Side-chain replacements in an antibody Fv designed against FdhD

A lysine at the start of a helix is the most distinctive residue of this site, standing between a stretch of exposed loop backbone and a pair of acidic side chains further along the helix. The target is the formate dehydrogenase accessory sulfurtransferase FdhD from Vibrionaceae, possibly a single domain of it, and the binder is an antibody Fv. All structures and effects described here come from computation, and none has been measured in an experiment.

Target sequence: TFKLIGFINQHQLSGGAVLVTSRASFEMVQKVASAGVEILFAISSATKMAVDLAERLNVTLVGHCRHGRADAYSHSERIVGML

Starting design: VH: QVQLPESGPRLVKPSETLSLTCSVSGESISNDKYYWTWIRQHPGKGLEWIGNIYFTGSTIYSPSLKTRLTISIDTSKNQFYLRLNSATAADTAVYYCARDHNSPKDEDRDLEGFDVWGQGTTVTVSS VL: DIVMTQSPLSLPVTPGEPASISCRSSQSLLDDYGYSFLDWYLQKPGQSPQLLIYLTSNLQSGVPDRFSGSGSGTYFTLKISRVEAEDVGVYYCMQDLEALSTFGQGTKVEIK

Backbone model:
């Protein structure tokens, strides 16, 4: 959790980041975007609809955030060292 | 009618890069309705999703291939591409491009799957 | 990743008879709104796969109405009410819920 936040590109971060322990859903992306949050990390997976919404709302969505894995799904430029 | 022909070399040597082109005809690749997808099928096996690209350039890759895989798009040529580095015999497969129907608008949650496929191109990785 | 398991893997059929294929997912395919994101594809011999059914039960344009899909959550069924010779091939289920789509291993349908 803390380790993943340390990879955020700070010149692109104005609204902070959120970590969830569940699969990232459409509703979660909607809520974090409404709060002005720019990055959503999920320890588990992400739904296709969540990725689509994150892409549209300019939210960086990263899934499978555990033990040396991280899958960037949208707007990956905010995550330094990820592809 | 929309068509997605795949093209590229049919024989690739081990350790070299596998490179394929999907040429989209009958519609513009620059639209927000679709993700442009690569799927492969190993000899005698089932289908394996590889990765996709949105017209903006955003990509998602299969974790098993992520370190070797690049998918790119050229909207001016109406094409998208697959590049898989460090090929091995395990990459021998039929490669398909496919259109994944998707709407970014929140009222349309009706994802219609892979509604258009290319004819497939066989790539053999062998010395 | 969501694992998709099909049964049977081989299905010999007699033309005119019904056929049924099942698909089970390792996790629920329901979204927040109650849609189950399960597709069915047919790959006829020598051809590319073609979409038959999306979102569990919606027939793709041009697919005959002898095909139907049902199920919810983790268990899904494709039915062919009266098999025709043109229906031979390998049928795949696919989950379309998560960003990384995964396919079942396929069910080969052939005339016995």
């Amino acid at each position: 959790t803390f380790k993943l936040i340390g990879f955020i590109n700070q010149h692109q971060l104005s609204g902070g980041a959120v970590l969830v322990t569940s699969r990232a859903s459409f509703e979660m992306v909607q809520k974090v975007a409404s709060a002005g949050v720019e990055i959503l990390f999920a320890i588990s997976s992400a739904t296709k609809m969540a990725v689509d919404l994150a892409e549209r709302l300019n939210v960086t969505l990263v899934g499978h955030c555990r033990h040396g894995r991280a899958d960037a799904y949208s707007h990956s430029e905010r995550i330094v060292g990820m592809l | 009618q929309v068509q997605l022909p795949e093209s590229g070399p049919r024989l690739v040597k081990p350790s070299e890069t596998l490179s394929l082109t999907c040429s989209v005809s009958g519609e513009s690749i620059s639209n927000d309705k679709y993700y442009w997808t690569w799927i492969r099928q190993h000899p005698g096996k089932g289908l394996e999703w590889i990765g996709n690209i949105y017209f903006t350039g955003s990509t998602i890759y299969s974790p098993s291939l992520k370190t070797r895989l690049t998918i790119s798009i050229d909207t001016s040529k109406n094409q998208f591409y697959l590049r898989l580095n460090s090929a091995t015999a395990a990459d021998t497969a039929v490669y398909y491009c496919a259109r994944d129907h998707n709407s970014p608008k929140d009222e349309d949650r009706d994802l219609e799957g892979f509604d258009v496929w290319g004819q497939g191109t066989t790539v053999t990785v062998s010395s | 990743d969501i694992v998709m398991t099909q049964s049977p893997l081989s299905l010999p059929v007699t033309p005119g008879e019904p056929a049924s294929i099942s698909c089970r997912s390792s996790q629920s395919l329901l979204d927040d709104y109650g849609y189950s994101f399960l597709d069915w594809y047919l790959q006829k011999p020598g051809q590319s796969p073609q979409l038959l059914i999306y979102l569990t039960s919606n027939l793709q344009s041009g697919v005959p109405d002898r095909f139907s899909g049902s199920g919810s959550g983790t268990y899904f069924t494709l039915k062919i009410s009266r098999v025709e010779a043109e229906d031979v091939g390998v049928y795949y289920c696919m989950q379309d819920l998560e960003a990384l789509s995964t396919f079942g291993q396929g069910t080969k349908v052939e005339i016995k």

Binder residues carry the prefix H: for the heavy chain or L: for the light chain, and target residues have no prefix. Numbering is sequential along each chain and follows no antibody scheme. Each variant is made from, and compared with, the best design so far, called the incumbent.

In the starting design, the lysine, K48, forms salt bridges with H:D100 and L:D96. On the same helix, D52 hydrogen-bonds to H:Y35 and H:N102, and E55 to H:T56 and H:S58. CDR-L3 pairs with the backbone of A46 and K48, while L:Q27 and L:E98 meet the loop residue R23.

Variant 1 replaces D with P at position H:100 and N with G at position H:102, both in CDR-H3, and the predicted effect is strongly negative. The new residues can supply neither the salt bridge to K48 nor the side-chain hydrogen bond to D52, and both may alter the shape of the loop. No reliable pose emerges, so these reasons are inferred from the old contacts.

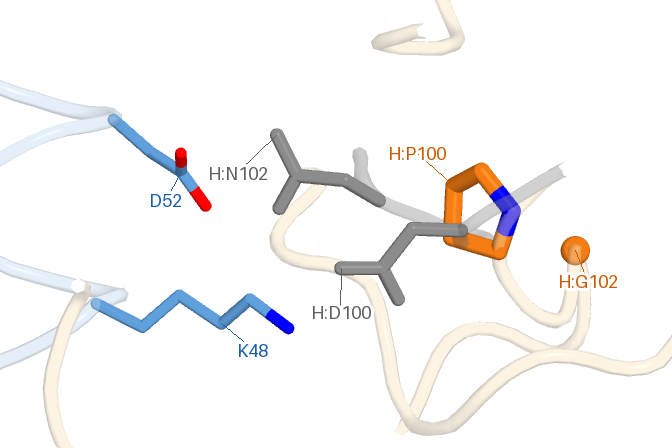
D to P at H:100 and N to G at H:102, overlaid on the incumbent's pose near K48 and D52, with old side chains gray, new ones orange and target residues blue. These views use one predicted model apiece and draw its polar contacts as dashes; a bond that most other predictions lack is treated as absent in the text.

Variant 2, with Y to D at position H:54 in CDR-H2 and N to T at position H:102, is a poorer predicted binder. The tyrosine lies against E55, where an aspartate would bring like charges together, and threonine may be too short to reach D52 as asparagine does. The placement of the variant is uncertain, and either replacement could be responsible.

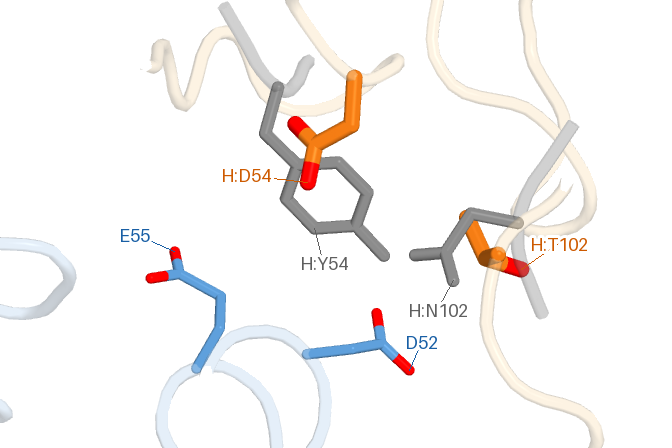
Y to D at H:54 and N to T at H:102, with target residues D52 and E55.

Variant 3 combines D to Q at position H:100 with L to P at position H:111, also in CDR-H3. Its predicted effect is negative. Glutamine still rests against K48, but the salt bridge at this position disappears, as does the one from L:D96. The proline gives up only a glancing contact with M49. A new backbone hydrogen bond from H:H101 to K48 apparently does not make up for leaving the lysine without a countercharge.

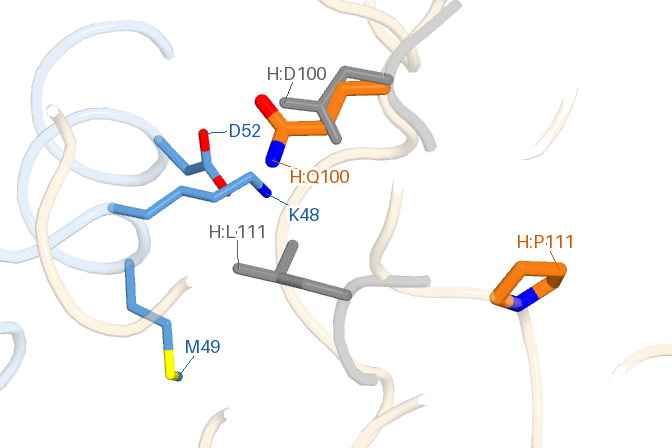
D to Q at H:100 and L to P at H:111, with target residues K48, M49 and D52.

In variant 4, Q to M at position L:27 in CDR-L1 and E to Y at position L:98 in CDR-L3 give a much poorer predicted binder. In the incumbent, the glutamine hydrogen-bonds to R23, and the glutamate pairs with that arginine's charge and hydrogen-bonds to S45. The variant has no well-defined binding mode, plausibly because R23 is stripped of these polar partners.

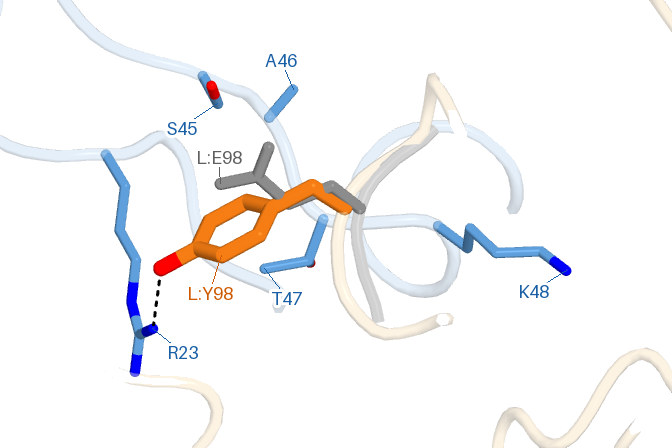
E to Y at L:98, with target R23 and the stretch from S45 to K48.

Variant 5 carries I to K at position H:60 in CDR-H2 and R to K at position H:109 in CDR-H3, and the predicted effect is negative. H:K60 keeps the isoleucine's contact with Y73, adds V51 and forms a salt bridge with E55, while H:K109 settles against M49, which the arginine only grazes. Elsewhere, backbone hydrogen bonds link H:H101 to K48 and H:S103 to D52, and L:Y33 meets M49. These gains do not explain the result, and they show that a busier interface need not be a better one.

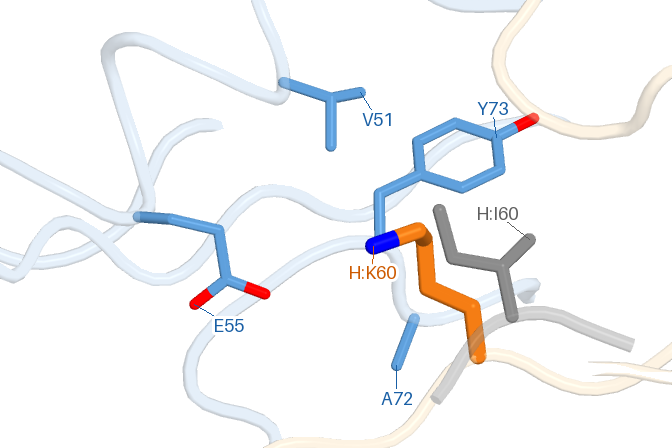
I to K at H:60, with target residues V51, E55, A72 and Y73.

Variant 6 pairs D to L at position H:100 with D to R at position L:32 in CDR-L1. It is a far poorer predicted binder. L:D32 sits near the like-charged E27, so an arginine looks complementary on paper, but the leucine removes a salt bridge to K48. With no dependable model of the complex, the contributions cannot be separated.

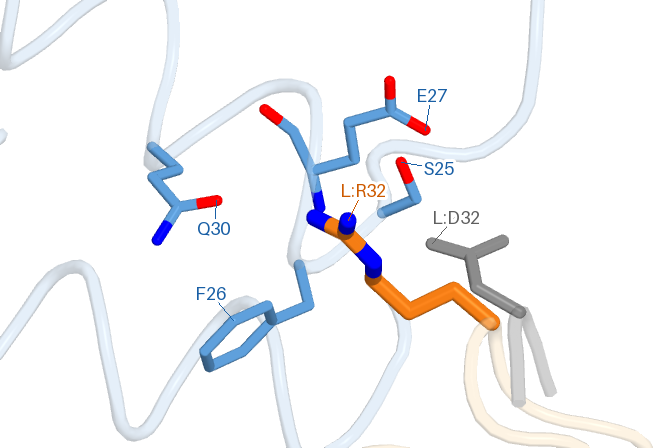
D to R at L:32, overlaid on the incumbent's pose near target S25, F26, E27 and Q30.

For variant 7, K to S at position H:105 in CDR-H3 and D to L at position L:32, the predicted effect is strongly negative. The lysine only brushes R56, and leucine should relieve the repulsion from E27, yet the Fv can no longer be placed with confidence. The old contacts offer no explanation for so large a loss.

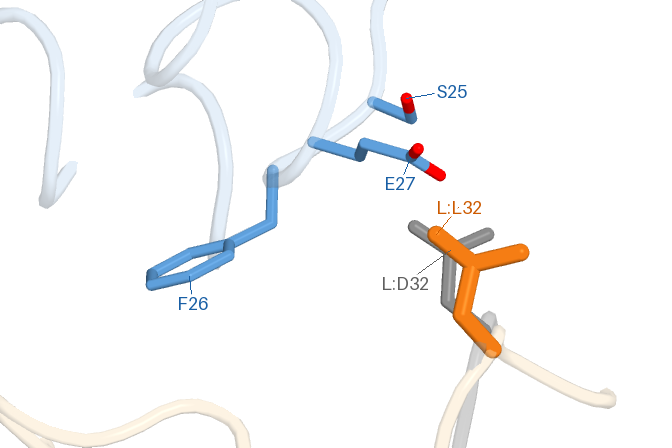
D to L at L:32, overlaid on the incumbent's pose near target S25, F26 and E27.

Variant 8 combines Y to R at position H:35 in CDR-H1 with D to W at position L:96 in CDR-L3, and it is a better predicted binder. The tyrosine's hydrogen bond and packing with D52 give way to a salt bridge from the arginine. Tryptophan surrenders a salt bridge to K48 but still lies against that side chain, and H:H101 gains a backbone hydrogen bond to it. A plausible reading is that D52 benefits from a countercharge, while K48, still paired with H:D100, accepts a ring along its aliphatic stem. Neither replacement is tested alone, and both pass into the new incumbent.

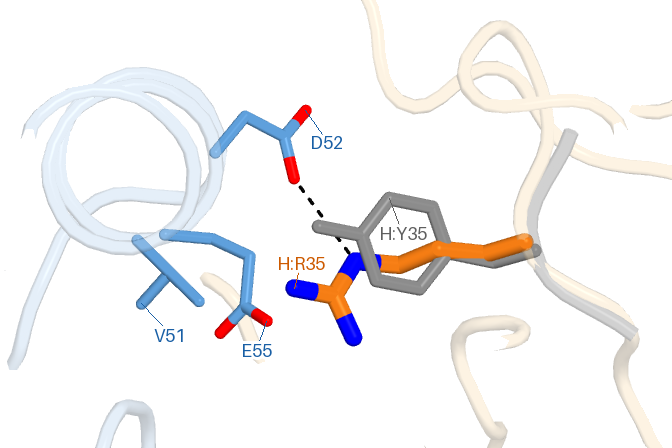
Y to R at H:35, with target residues V51, D52 and E55.

Variant 9 introduces L to H at position L:97 and E to Y at position L:98, with a strongly negative predicted effect. L:L97 bonds to K48 backbone to backbone, which histidine could in principle also do. Tyrosine, however, cannot reproduce the glutamate's salt bridge with R23. That loss is a likely contributor, although there is no trustworthy pose to confirm it.

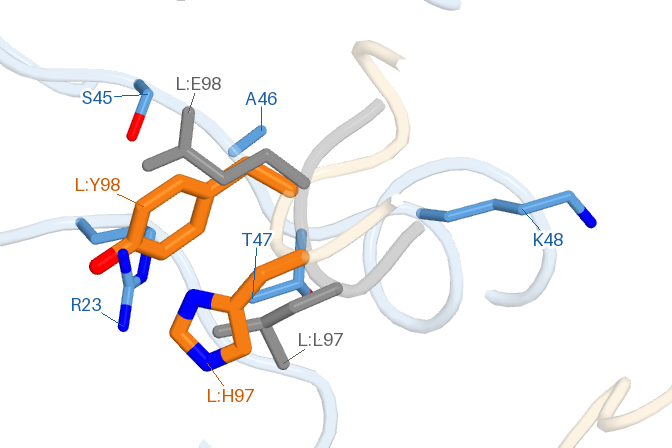
L to H at L:97 and E to Y at L:98, overlaid on the incumbent's pose near target R23 and S45 to K48.

Variant 10, with E to M at position L:98 and A to L at position L:99, is a much poorer predicted binder. Methionine has roughly the reach of glutamate but lacks the carboxylate that engages R23 and S45. Leucine adds bulk where the backbone of CDR-L3 bonds to that of A46. The binding geometry is unresolved, so whether that bulk matters is unknown.

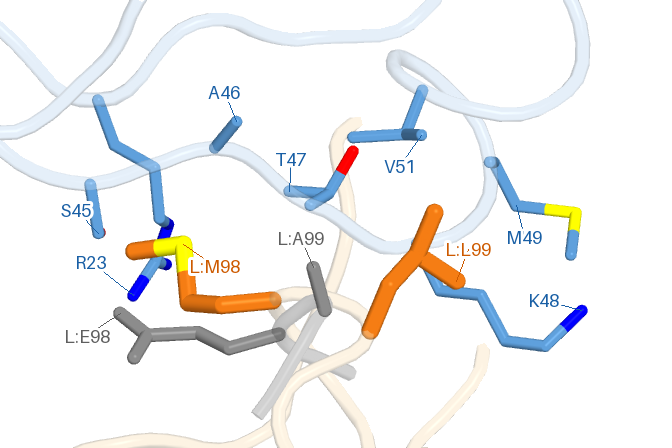
E to M at L:98 and A to L at L:99, overlaid on the incumbent's pose near target R23, S45 to M49 and V51.

In variant 11, R to I at position H:35 accompanies D to R at position L:32, and the predicted effect is strongly negative. Isoleucine cannot keep the salt bridge to D52, and offering E27 an opposite charge does not rescue the design. No convincing complex forms in the model, and either replacement may contribute.

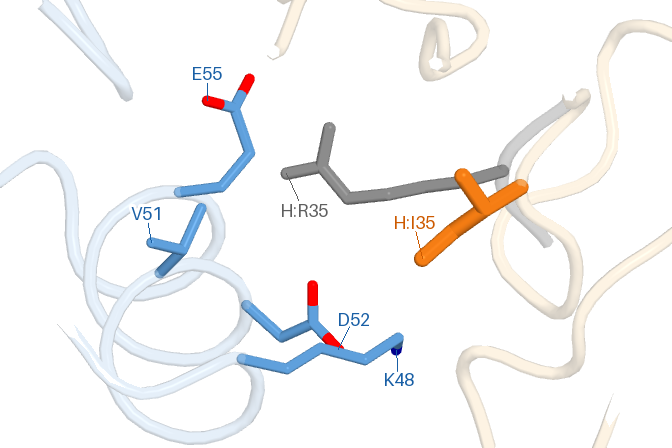
R to I at H:35, overlaid on the incumbent's pose near target K48, V51, D52 and E55.

Variant 12 makes the replacements N to D at position H:102 and A to Y at position L:99, giving a far poorer predicted binder. The tyrosine preserves the backbone bond to A46 and reaches Y73. The aspartate stays against D52, as the asparagine does, but now sets one carboxylate beside another. H:D32 also loses its backbone hydrogen bond to R56. Repulsion at D52 may well outweigh the added packing, which includes H:S103 and H:R109 against M49.

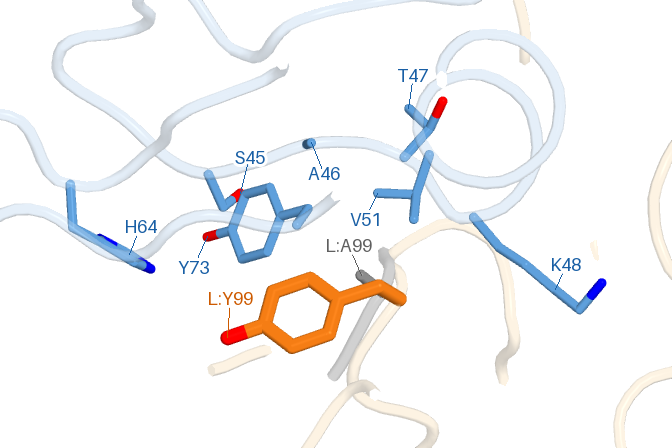
A to Y at L:99, with target residues including A46, K48, V51 and Y73.

Variant 13 carries D to E at position H:32 in CDR-H1 and L to F at position L:97. The predicted effect is positive. Both positions retain their backbone hydrogen bonds, to R56 and K48 respectively, while the longer glutamate now lies along R56 and the phenylalanine ring rests on R23 and T47. H:N102 gains hydrogen bonds to D52 and R56, although H:R35 now sits near the like-charged K48. The benefit probably comes from covering more surface while keeping the polar pairings, and both replacements are carried forward in the new incumbent.

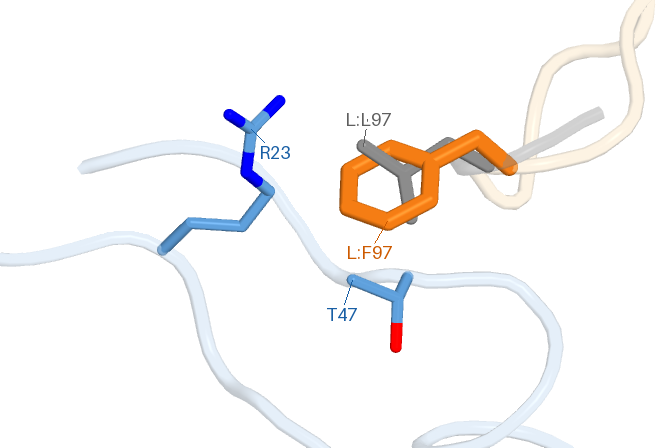
L to F at L:97, with target residues R23 and T47.

Variant 14, with L to I at position H:111 and D to I at position L:32, is a much poorer predicted binder. H:L111 has no persistent contact with the target, and L:D32 shows only its seemingly unfavorable approach to E27, so the contacts do not account for the failure to find a clear pose. Every variant lacking this aspartate fares badly, which hints at another role, perhaps in shaping CDR-L1.

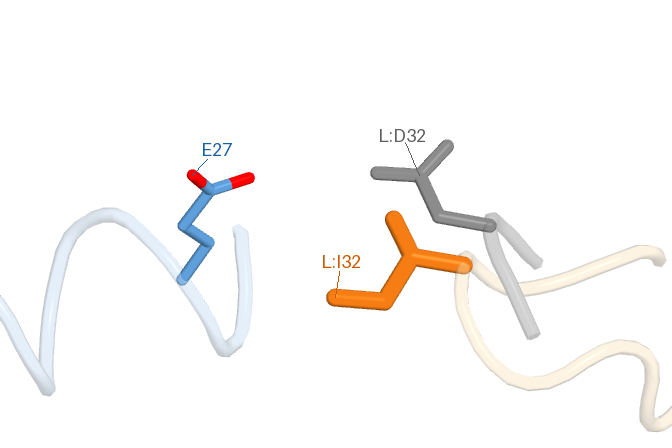
D to I at L:32, overlaid on the incumbent's pose near target E27.

For variant 15, D to N at position H:100 and P to M at position H:104 in CDR-H3, the predicted effect is strongly negative. Asparagine keeps the shape of aspartate without the charge that pairs with K48. The proline nestles against D52, L53 and R56 and probably stiffens the loop, which a flexible methionine would not. Either loss could explain why the variant has no settled position on the target.

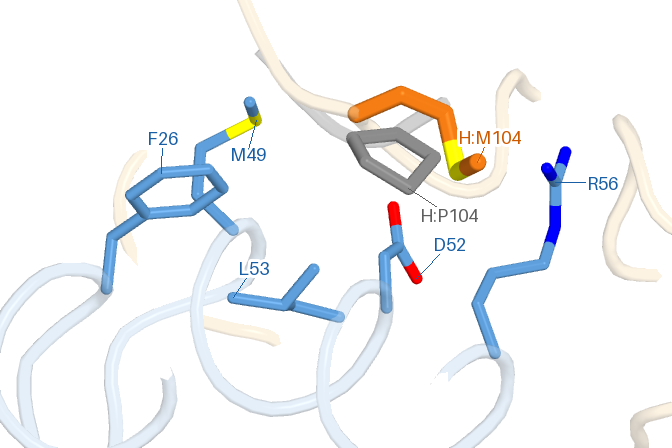
P to M at H:104, overlaid on the incumbent's pose near target F26, M49, D52, L53 and R56.

Variant 16 combines N to F at position H:102 with W to T at position L:96. The predicted effect is roughly neutral, and the incumbent stays. Phenylalanine trades hydrogen bonds with D52 and R56 for packing across D52, E55 and R56, while threonine hardly reaches K48, against which the tryptophan lies. H:S103 meets M49 and picks up a hydrogen bond and packing with D52. H:E32 loses its hold on R56, and H:R35 no longer crowds K48. Gains and losses appear to cancel.

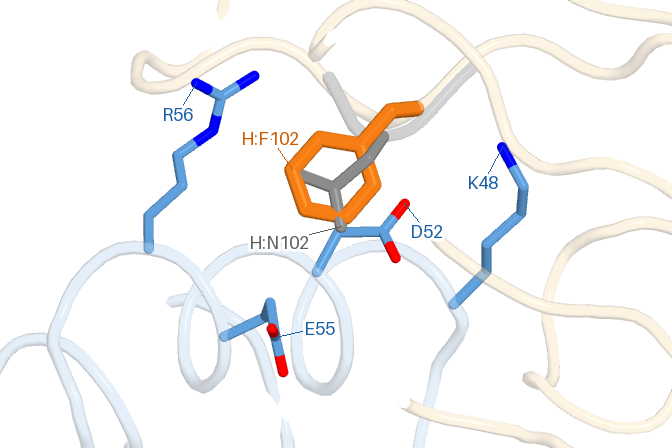
N to F at H:102, with target residues K48, D52, E55 and R56.

In variant 17, L to Y at position H:111 and E to Q at position L:98 produce a far poorer predicted binder. Glutamine matches glutamate in size and could still hydrogen-bond to S45, so the result suggests that the charge facing R23 matters. The complex is not modelled reliably, however, and the larger residue in CDR-H3 may share the blame.

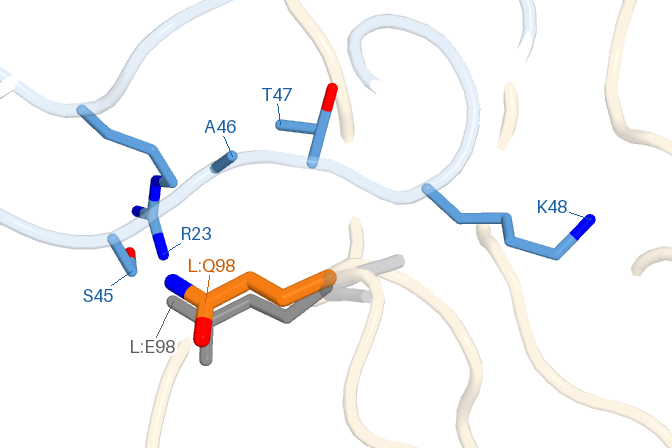
E to Q at L:98, overlaid on the incumbent's pose near target R23 and S45 to K48.

Variant 18 pairs I to L at position H:60 with D to F at position H:100, and its predicted effect is strongly negative. The first replacement only reshapes a hydrophobic side chain that touches Y73, whereas the second puts a bulky ring in place of the acidic partner of K48. The latter seems the likelier cause, though no credible pose is available to check.

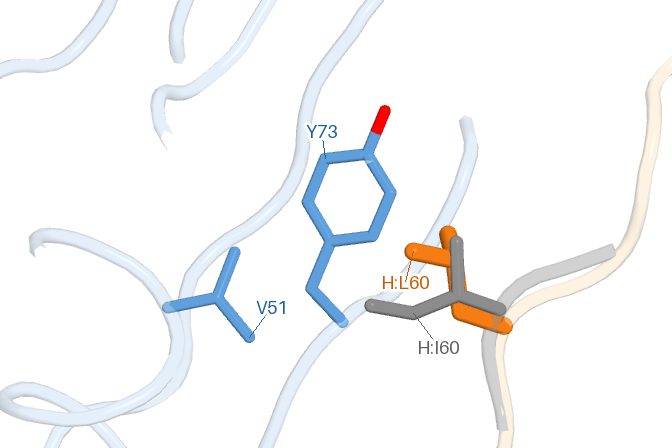
I to L at H:60, overlaid on the incumbent's pose near target V51 and Y73.

The best design overall is variant 13, a far better predicted binder than the starting design, with a confidently modelled interface. It carries D to E at position H:32, Y to R at position H:35, D to W at position L:96 and L to F at position L:97.

Final design: VH: QVQLPESGPRLVKPSETLSLTCSVSGESISNEKYRWTWIRQHPGKGLEWIGNIYFTGSTIYSPSLKTRLTISIDTSKNQFYLRLNSATAADTAVYYCARDHNSPKDEDRDLEGFDVWGQGTTVTVSS VL: DIVMTQSPLSLPVTPGEPASISCRSSQSLLDDYGYSFLDWYLQKPGQSPQLLIYLTSNLQSGVPDRFSGSGSGTYFTLKISRVEAEDVGVYYCMQWFEALSTFGQGTKVEIK

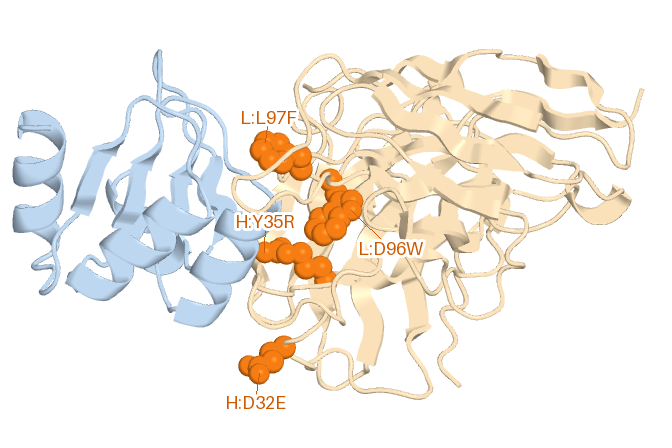
The whole final complex, with the target pale blue, the binder pale orange and the side chains that differ from the start as orange spheres.

The predictions favor a binder that meets the main charges of this site with opposite ones: aspartate at H:100 for K48, glutamate at L:98 for R23 and arginine at H:35 for D52. Around these pairs they favor packing that leaves the backbone hydrogen bonds intact, with an aromatic ring at L:97 over R23 and T47, glutamate at H:32 along R56 and proline at H:104 against the helix. The best design also keeps hydroxyl groups at H:56 and H:58 and tyrosine at H:54 beside E55, isoleucine at H:60 on Y73, L:F37 on M49, the framework residue H:K66 paired with D71, and the backbone of L:A99 bonded to A46. Tryptophan at L:96 and asparagine at H:102 suit K48 and D52, but appear less essential, since threonine and phenylalanine together do about as well.

The predictions disfavor removing the charge at H:100 or L:98, even with the matching amide, and placing an acid at H:102 or H:54 beside D52 or E55. They also favor keeping L:D32 despite its nearness to E27. Because every replacement is made alongside another, these preferences are inferences, and they are firmest at H:100, L:98 and L:32, where several different pairings agree.